# Minibinder design review: a Campylobacterales GGDEF domain-containing protein

The target was a GGDEF domain-containing protein from Campylobacterales, possibly a single domain of it: MIDALQEHRLHYQETLFNAVNPYHYRFTRYHANYSVVLAYISEESGDLTACGDYLRGSDSIIYFRSNFCAIIFDSTNEEQGIKAANNVFSRVQARFFSKHFYMTVITATDEKSEFQMIHDLFDLMSYALEHNMDNLVLDSSQVI

The starting design was a minibinder of 66 residues: SEEAKRNVREAEAEYRKVDAAVDKIDDGYGKKGQGPPPKLQKEIDEALLKTRRAAFQALDPLRKAQ

Modelled complex:
């Protein structure tokens, strides 16, 4: 639920930060872009384990709960990150036909620190939940 | 608010200062072919956690102020 996500949000952000560190190091040092996704099913019976089956070896997945995970797509600019997120989404969404499946994506930029990027990614998920924007991949260009 | 933005910048700067100091410690032990002693490693981990947490906490007021 929205309240449970908000109650543990600081912990989830810190856990994701640790996973992002090596990607952000390569971003700042070598200009190797990366994108970060949150995937959430509001029903507690949701199981996002299958998301890991569609990742490359250099990508990462972090399972916060069975129904809530983060994915890091290595070597992706914004367009590529959105496409990669949509690929995972399309491959797993049939498993959740009767459930509310949410996905948000953000790509690292020079204008935001990794702290700000992660914080904004969680704000984007909160926006998606508040506005019932399930069954699509939401990026920052769709929030005004 | 400008105060909220300054608080975020200062918290992030503190994390980066700690992280840089930790890098120097790790490099020193790496030249010896080993890692920091367990007690020092725990102190390092706690300092990074504390400053990282403070940076995320500073971002919440900034978001609400907007």
């Amino acid at each position: 639920m929205i309240d449970a996500l908000q109650e543990h949000r600081l912990h989830y952000q810190e856990t994701l930060f640790n996973a992002v560190n090596p990607y952000h190091y390569r971003f700042t040092r070598y200009h190797a872009n990366y994108s970060v996704v949150l995937a959430y099913i509001s029903e507690e019976s949701g199981d996002l384990t299958a998301c890991g089956d569609y990742l490359r070896g250099s990508d990462s997945i972090i399972y916060f709960r069975s129904n809530f995970c983060a994915i890091i797509f290595d070597s992706t600019n914004e367009e590529q990150g959105i496409k990669a997120a949509n690929n995972v989404f399309s491959r797993v969404q049939a498993r959740f036909f009767s459930k509310h499946f949410y996905m948000t994506v953000i790509t690292a930029t020079d204008e935001k620190s990794e702290f700000q990027m992660i914080h904004d990614l969680f704000d984007l998920m909160s926006y998606a939940l508040e506005h019932n924007m399930d069954n699509l991949v939401l990026d920052s260009s769709q929030v005004i | 608010s400008e105060e909220a933005k300054r608080n975020v910048r200062e918290a992030e700067a503190e994390y980066r200062k700690v992280d840089a100091a930790v890098d120097k410690i790790d490099d020193g032990y790496g030249k010896k072919g080993q890692g920091p002693p367990p007690k020092l490693q725990k102190e390092i981990d706690e300092a990074l956690l504390k400053t990282r947490r403070a940076a995320f906490q500073a971002l919440d007021p900034l978001r609400k102020a907007q």

The site lay on two largely helical stretches of the target, one including Arg9, Leu10, Gln13, Glu14, Phe17 and Asn18, the other running from Ser113, in a loop, to Asp123. The binder's second helix supplied most of the starting contacts, while Glu12, Tyr15 and Arg16 reached the target from its first helix. Every structure here, and every gain, loss or lack of change, was a computational estimate rather than a measurement.

## The second helix

The first variant was Ile44Met/Arg52Gln/Ala55Val, all in the binder's second helix. Ile44 had no lasting contact with the target. Arg52 lay against the target's Phe17 and Phe115 and hydrogen-bonded to its Asn18, and Ala55 also touched Phe115. For this variant, predicted binding improved, and it became the best design so far.

Met44 stayed clear of the target, and Gln52 kept the aromatic contacts without the hydrogen bond. The binder's Arg53 lost touch with the target's Leu10. Val55 offered more nonpolar surface to Phe115, a plausible source of the gain, although no substitution here was tested alone.

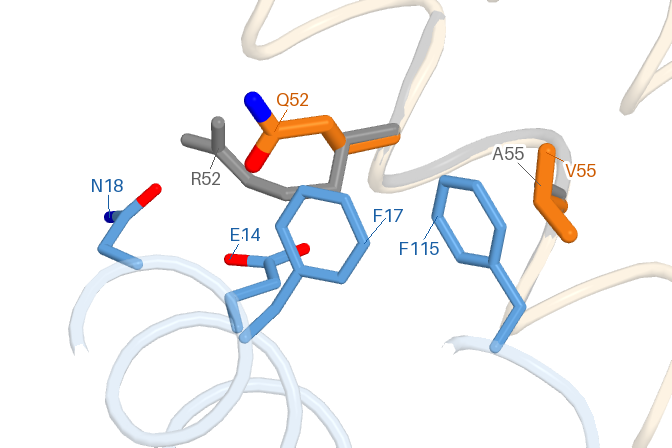
Arg52Gln and Ala55Val near the target's Phe17, Asn18 and Phe115, with old side chains in gray, new ones in orange and target residues in blue. Here and below, any dashes link polar atoms that lie close in one sampled model; the text follows the consensus of the predictions, so the two can differ.

Pro61Ala replaced a proline in the same helix that made no persistent target contact. Relative to the best design so far, the modelled affinity was raised, and the substitution was carried forward.

Ala61 did not engage the target either, but the interface shifted. The binder's Leu49 met the target's Glu14 and Arg53 regained Leu10, while a backbone hydrogen bond from Leu59 to the target's His119 disappeared. Proline lacks the amide hydrogen that a regular helix needs, so alanine may have let this helix settle better against the site.

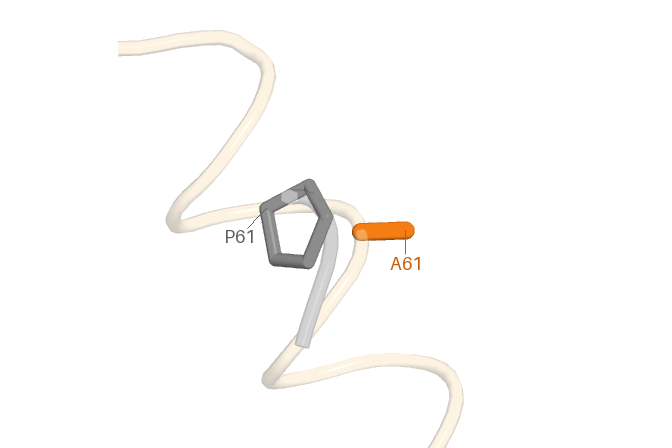
Pro61Ala, with no target residue close enough to be drawn.

Leu59Lys altered a binder leucine that rested against the target's Phe115, Gln116 and His119. For the binder in complex with the target, this was predicted to be a strongly affinity-reducing change, and it was dropped.

The variant could not be placed reliably on the target, so it gave no new contacts to inspect. A charged amine was probably a poor exchange for a branched hydrocarbon in a partly covered spot beside an aromatic ring.

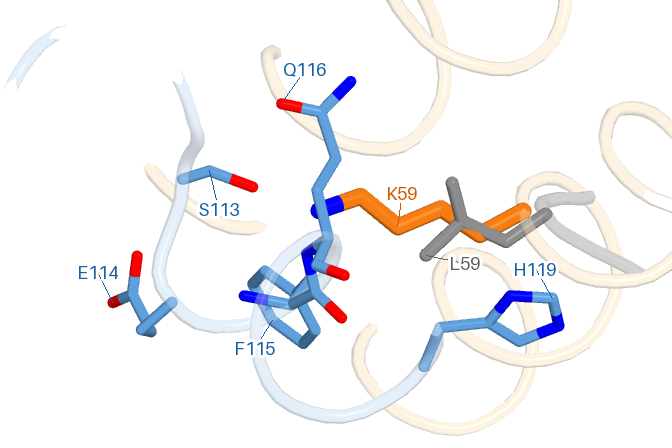
Leu59Lys laid onto the earlier design's pose, beside the target's Phe115, Gln116 and His119.

Arg63Phe came one turn farther along. The binder's Arg63 touched the target's His119 and formed a salt bridge with Asp123, but also sat near the like charge of the target's Arg9. The substitution was computed to impair binding and was not kept.

Phe63 retained only the His119 contact. Losing the salt bridge apparently cost more than was gained by relieving any repulsion from Arg9.

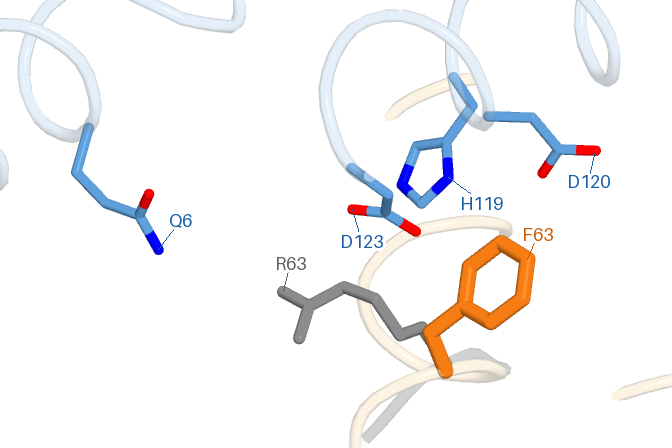
Arg63Phe with the target's Gln6, His119, Asp120 and Asp123.

Gln52Trp returned to the target's Phe17 and Phe115. In the best design so far, the binder's Gln52 contacted both rings and by now also hydrogen-bonded to the target's Asn18. With tryptophan, predicted binding persisted about unchanged, and glutamine stayed.

Trp52 lay against the same residues, with no hydrogen bond to Asn18. The position evidently had room for a large ring, but any benefit from the added surface may have been offset by the lost bond or an imperfect fit.

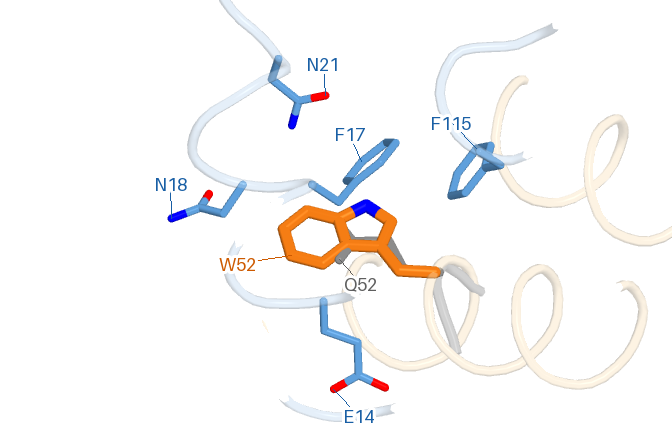
Gln52Trp among the target's Phe17, Asn18, Asn21 and Phe115.

## The first helix and the target's Ser113

Glu12His changed a glutamate in the binder's first helix that hydrogen-bonded to the target's Ser113 and leaned on Phe115. The expected affinity was lowered relative to the best design so far, and the variant was set aside.

His12 still touched Phe115 but no longer bonded to Ser113. The salt bridge from the binder's Arg16 to the target's Glu114 also vanished, as did the bond from Gln52 to Asn18. Glu12 sat one turn from Arg16, so its negative charge may have helped hold that arginine in place.

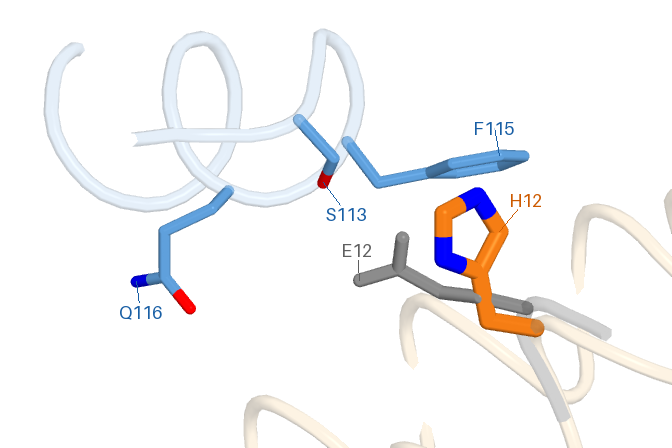
Glu12His beside the target's Ser113, Phe115 and Gln116.

Glu12Asp shortened the same side chain, with its Ser113 and Phe115 contacts, while keeping the charge. In the modelled complex this was a roughly affinity-neutral change, and Glu12 was retained.

Asp12 only grazed those target residues, yet the Arg16 salt bridge survived. The direct hydrogen bond to Ser113 therefore seemed dispensable, and an acidic side chain compatible with the neighboring salt bridge probably mattered more.

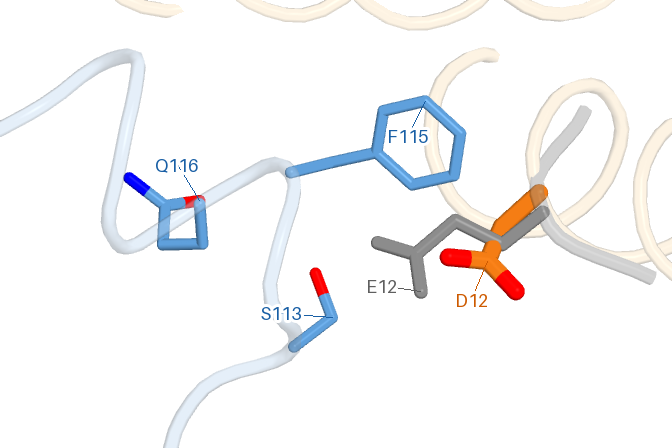
Glu12Asp beside the target's Ser113, Phe115 and Gln116.

## The face against the target's Phe17, Phe115 and His119

Gln52Phe/Val55Arg/Leu59Thr changed three binder residues that all bordered the target's Phe115. Gln52 also reached Phe17 and Asn18, and Leu59 reached Gln116 and His119. Together the substitutions were predicted to impair binding severely, and none was adopted.

No trustworthy complex emerged. Since position 52 had tolerated tryptophan, the long, charged Arg55 and the smaller, more polar Thr59 were the likelier culprits, but their effects could not be separated.

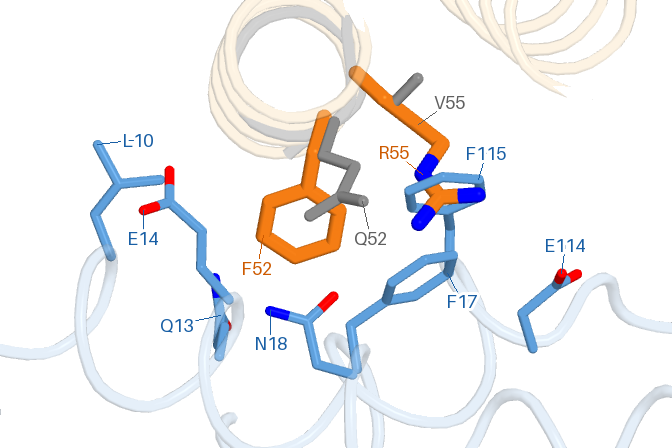
Gln52Phe and Val55Arg laid onto the earlier design's pose, near the target's Phe17, Asn18 and Phe115.

Arg53Tyr/Phe56Glu/Arg63Thr spanned the middle of the site. The binder's Arg53 touched the target's Leu10 and paired with Glu14, and Arg63 touched His119 and paired with Asp123. Between them, Phe56 nestled among the target's Gln13, Glu14, Phe17, Phe115 and Ile118. For this variant, computed binding deteriorated sharply, and the best design so far stood.

Tyr53 kept only Leu10, and Thr63 hydrogen-bonded to His119. Glu56 touched Leu10 and bonded to Gln13 and His119, leaving the nonpolar residues that had surrounded the phenyl ring. The bond from Gln52 to Asn18 was lost too. New hydrogen bonds apparently could not repay the combined loss of aromatic packing and salt bridges.

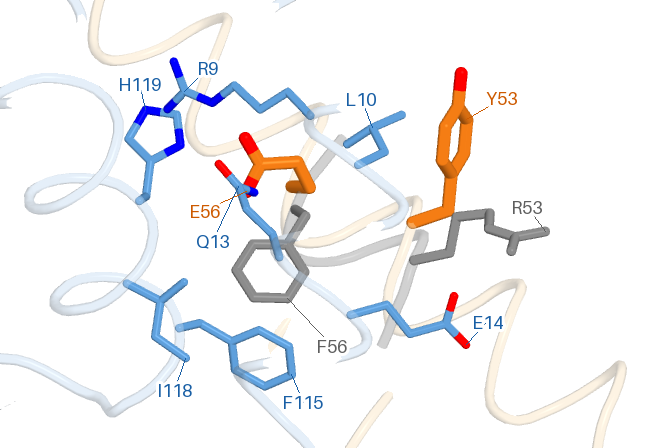
Phe56Glu and Arg53Tyr with the target's Leu10, Gln13, Glu14, Phe115, Ile118 and His119.

Arg53Met/Leu59Lys/Asp60Glu replaced the binder's partner for the target's Leu10 and Glu14, the leucine against Phe115, Gln116 and His119, and an aspartate that by then only brushed His119. The predicted affinity was greatly lowered, and the variant was discarded.

Its position on the target was too uncertain to interpret. Leu59Lys alone had done the same, so the result said little about Met53 or Glu60, although methionine could not have kept the salt bridge to Glu14.

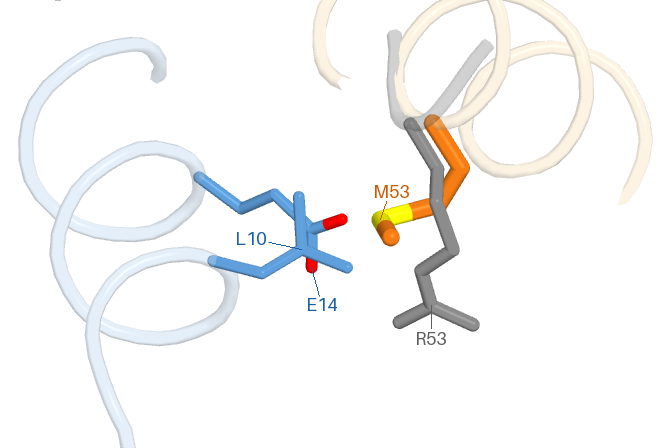
Arg53Met laid onto the earlier design's pose, next to the target's Leu10 and Glu14.

Gln52Leu/Val55Tyr/Phe56Asp altered the binder's Gln52 beside the target's Phe17, Asn18 and Phe115, Val55 on Phe115, and the central Phe56. This combination was modelled as a strongly affinity-reducing change and was not carried forward.

Again the calculation settled on no dependable arrangement. Asp56 would have put a short, charged group into largely nonpolar surroundings near the target's acidic Glu14, and Tyr55 may have crowded Phe115. Neither explanation was tested separately.

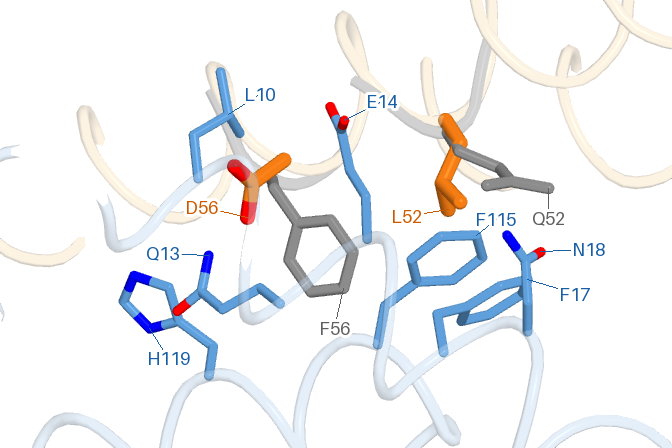
Phe56Asp and Gln52Leu laid onto the earlier design's pose, near the target's Gln13, Glu14, Phe17 and Phe115.

## Around the target's Ser113 and Phe115

Glu12Arg reversed the charge of the binder residue that bonded to the target's Ser113 and touched Phe115. It was expected to impair binding heavily, and glutamate remained.

Arg12 made only glancing contact with Ser113. The backbone of the binder's Asp60 gained a hydrogen bond to the target's His119, but the salt bridge from Arg16 to the target's Glu114 was lost, as it had been with histidine. A positive charge one turn from Arg16 may have pushed it out of position. That would fit the whole series, in which aspartate was tolerated, histidine cost something and arginine cost much more.

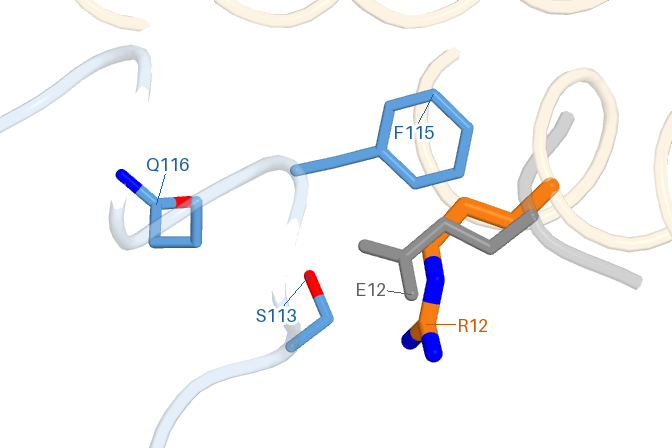
Glu12Arg beside the target's Ser113, Phe115 and Gln116.

Gln52Ile/Val55Ala/Leu59Lys again changed the binder's row along the target's Phe115, including the Gln52 contacts with Phe17 and Asn18 and the Leu59 contacts with Gln116 and His119. For this variant, predicted binding deteriorated, and it was rejected.

Ile52 touched the target's Glu14, Phe17 and Phe115, and Ala55 still reached Phe115. Lys59 kept the leucine's neighbors and added a hydrogen bond to Gln116. Lysine could thus be accommodated in this setting, and the loss was smaller than with Leu59Lys alone, but the cost of partly burying its charge may have remained.

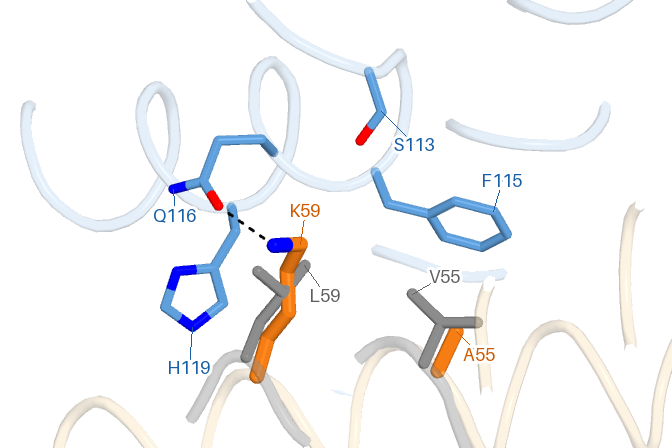
Leu59Lys and Val55Ala with the target's Ser113, Phe115, Gln116 and His119.

Gln52Ile was then made alone, replacing the glutamine that touched the target's Phe17 and Phe115 and bonded to Asn18. The computed affinity was raised, and this variant became the best design so far.

Ile52 lay against both rings and gave up the hydrogen bond. A compact, branched hydrocarbon probably fitted them better than either a polar amide or bulky tryptophan. The result also suggested that the preceding loss came from Val55Ala, Leu59Lys or both.

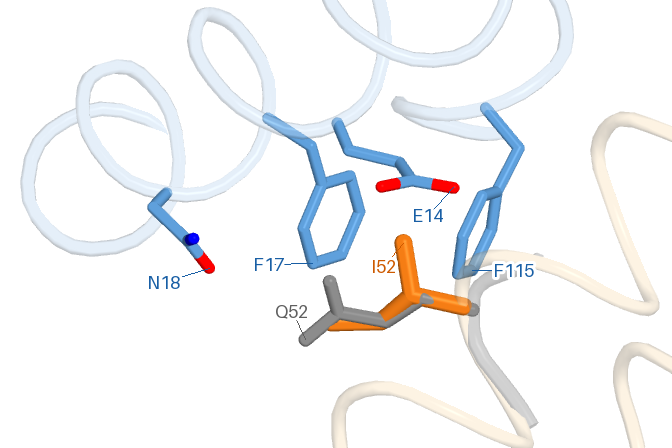
Gln52Ile with the target's Glu14, Phe17, Asn18 and Phe115.

## The binder's loop and its contacts from Glu114 to His119

Gly35Ser added a side chain in the binder's loop, where glycine had no regular contact with the target. It made essentially no difference to predicted binding and was not adopted.

Ser35 also stayed away from the target, and the loop apparently accepted a small polar group there.

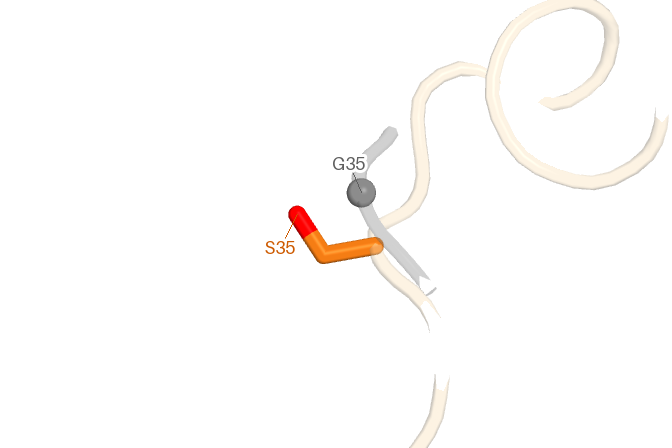
Gly35Ser, with no target residue near enough to be drawn.

Asp60Ala removed the binder carboxylate that skimmed the target's His119. For this variant, modelled binding remained about the same, and Asp60 stayed.

Ala60 was just as marginal a contact. The binder's Arg63 moved away from the target's His119 and Arg9 but kept its salt bridge to Asp123. The aspartate therefore seemed to contribute little.

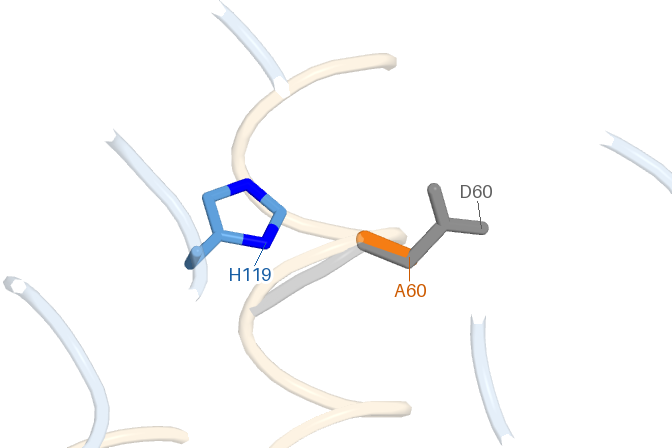
Asp60Ala next to the target's His119.

Arg16Asn/Phe56Tyr/Leu59Asn changed both binder helices. Arg16 had paired with the target's Glu114, Phe56 had filled the space by Phe17, Phe115 and Ile118, and Leu59 had covered Phe115, Gln116 and His119. Relative to the best design so far, the predicted affinity was far lower, and the variant was abandoned.

No reliable bound structure was obtained. The substitutions removed the charge needed for a salt bridge and put polar groups at largely nonpolar contacts. Any of these could have contributed, so whether Tyr56 alone would be tolerated remained open.

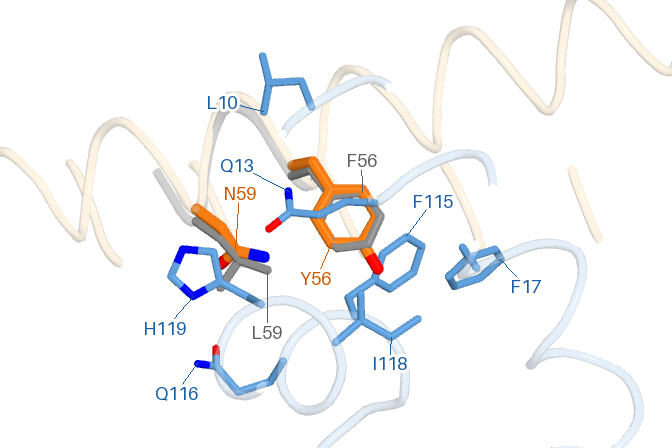
Phe56Tyr and Leu59Asn laid onto the earlier design's pose, near the target's Phe17, Phe115, Gln116, Ile118 and His119.

## The resulting interface

The best design overall carried Ile44Met/Arg52Ile/Ala55Val/Pro61Ala relative to the start. It was predicted to bind far better than the starting design, with a confidently modelled interface.

Its sequence was: SEEAKRNVREAEAEYRKVDAAVDKIDDGYGKKGQGPPPKLQKEMDEALLKTIRAVFQALDALRKAQ

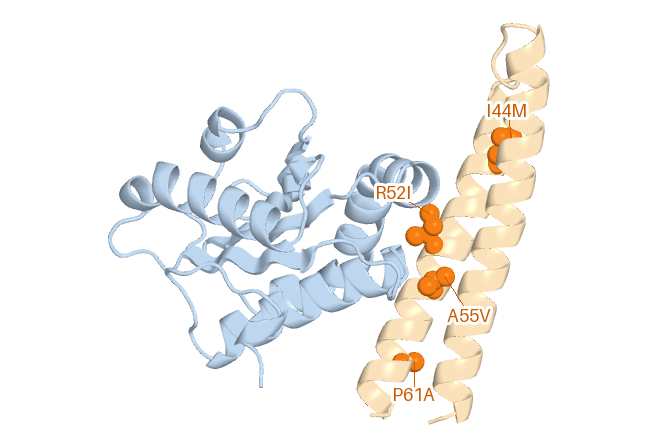
The whole final complex, with the target in pale blue, the binder in pale orange and side chains that differ from the start as orange spheres.

The predictions favored a nonpolar binder face around the target's Phe115 and Phe17: compact isoleucine at 52, valine at 55, phenylalanine at 56 and leucine at 59, supported by Tyr15 from the first helix. Positions 52 and 59 had evidence from single substitutions, whereas 55 and 56 were changed only in combinations and Tyr15 was never varied.

Around that face, they favored complementary charges, with the binder's Arg16, Arg53 and Arg63 paired to the target's Glu114, Glu14 and Asp123, though only Arg63 was tested alone. Position 12 did best with an acid, and position 61 with alanine in place of proline, while 35 and 60 tolerated the small substitutions tried. The predictions disfavored histidine or arginine at 12, giving up the salt bridge at 63, and variants that put charged or polar groups at 55, 56 or 59, even when those groups found new hydrogen bonds.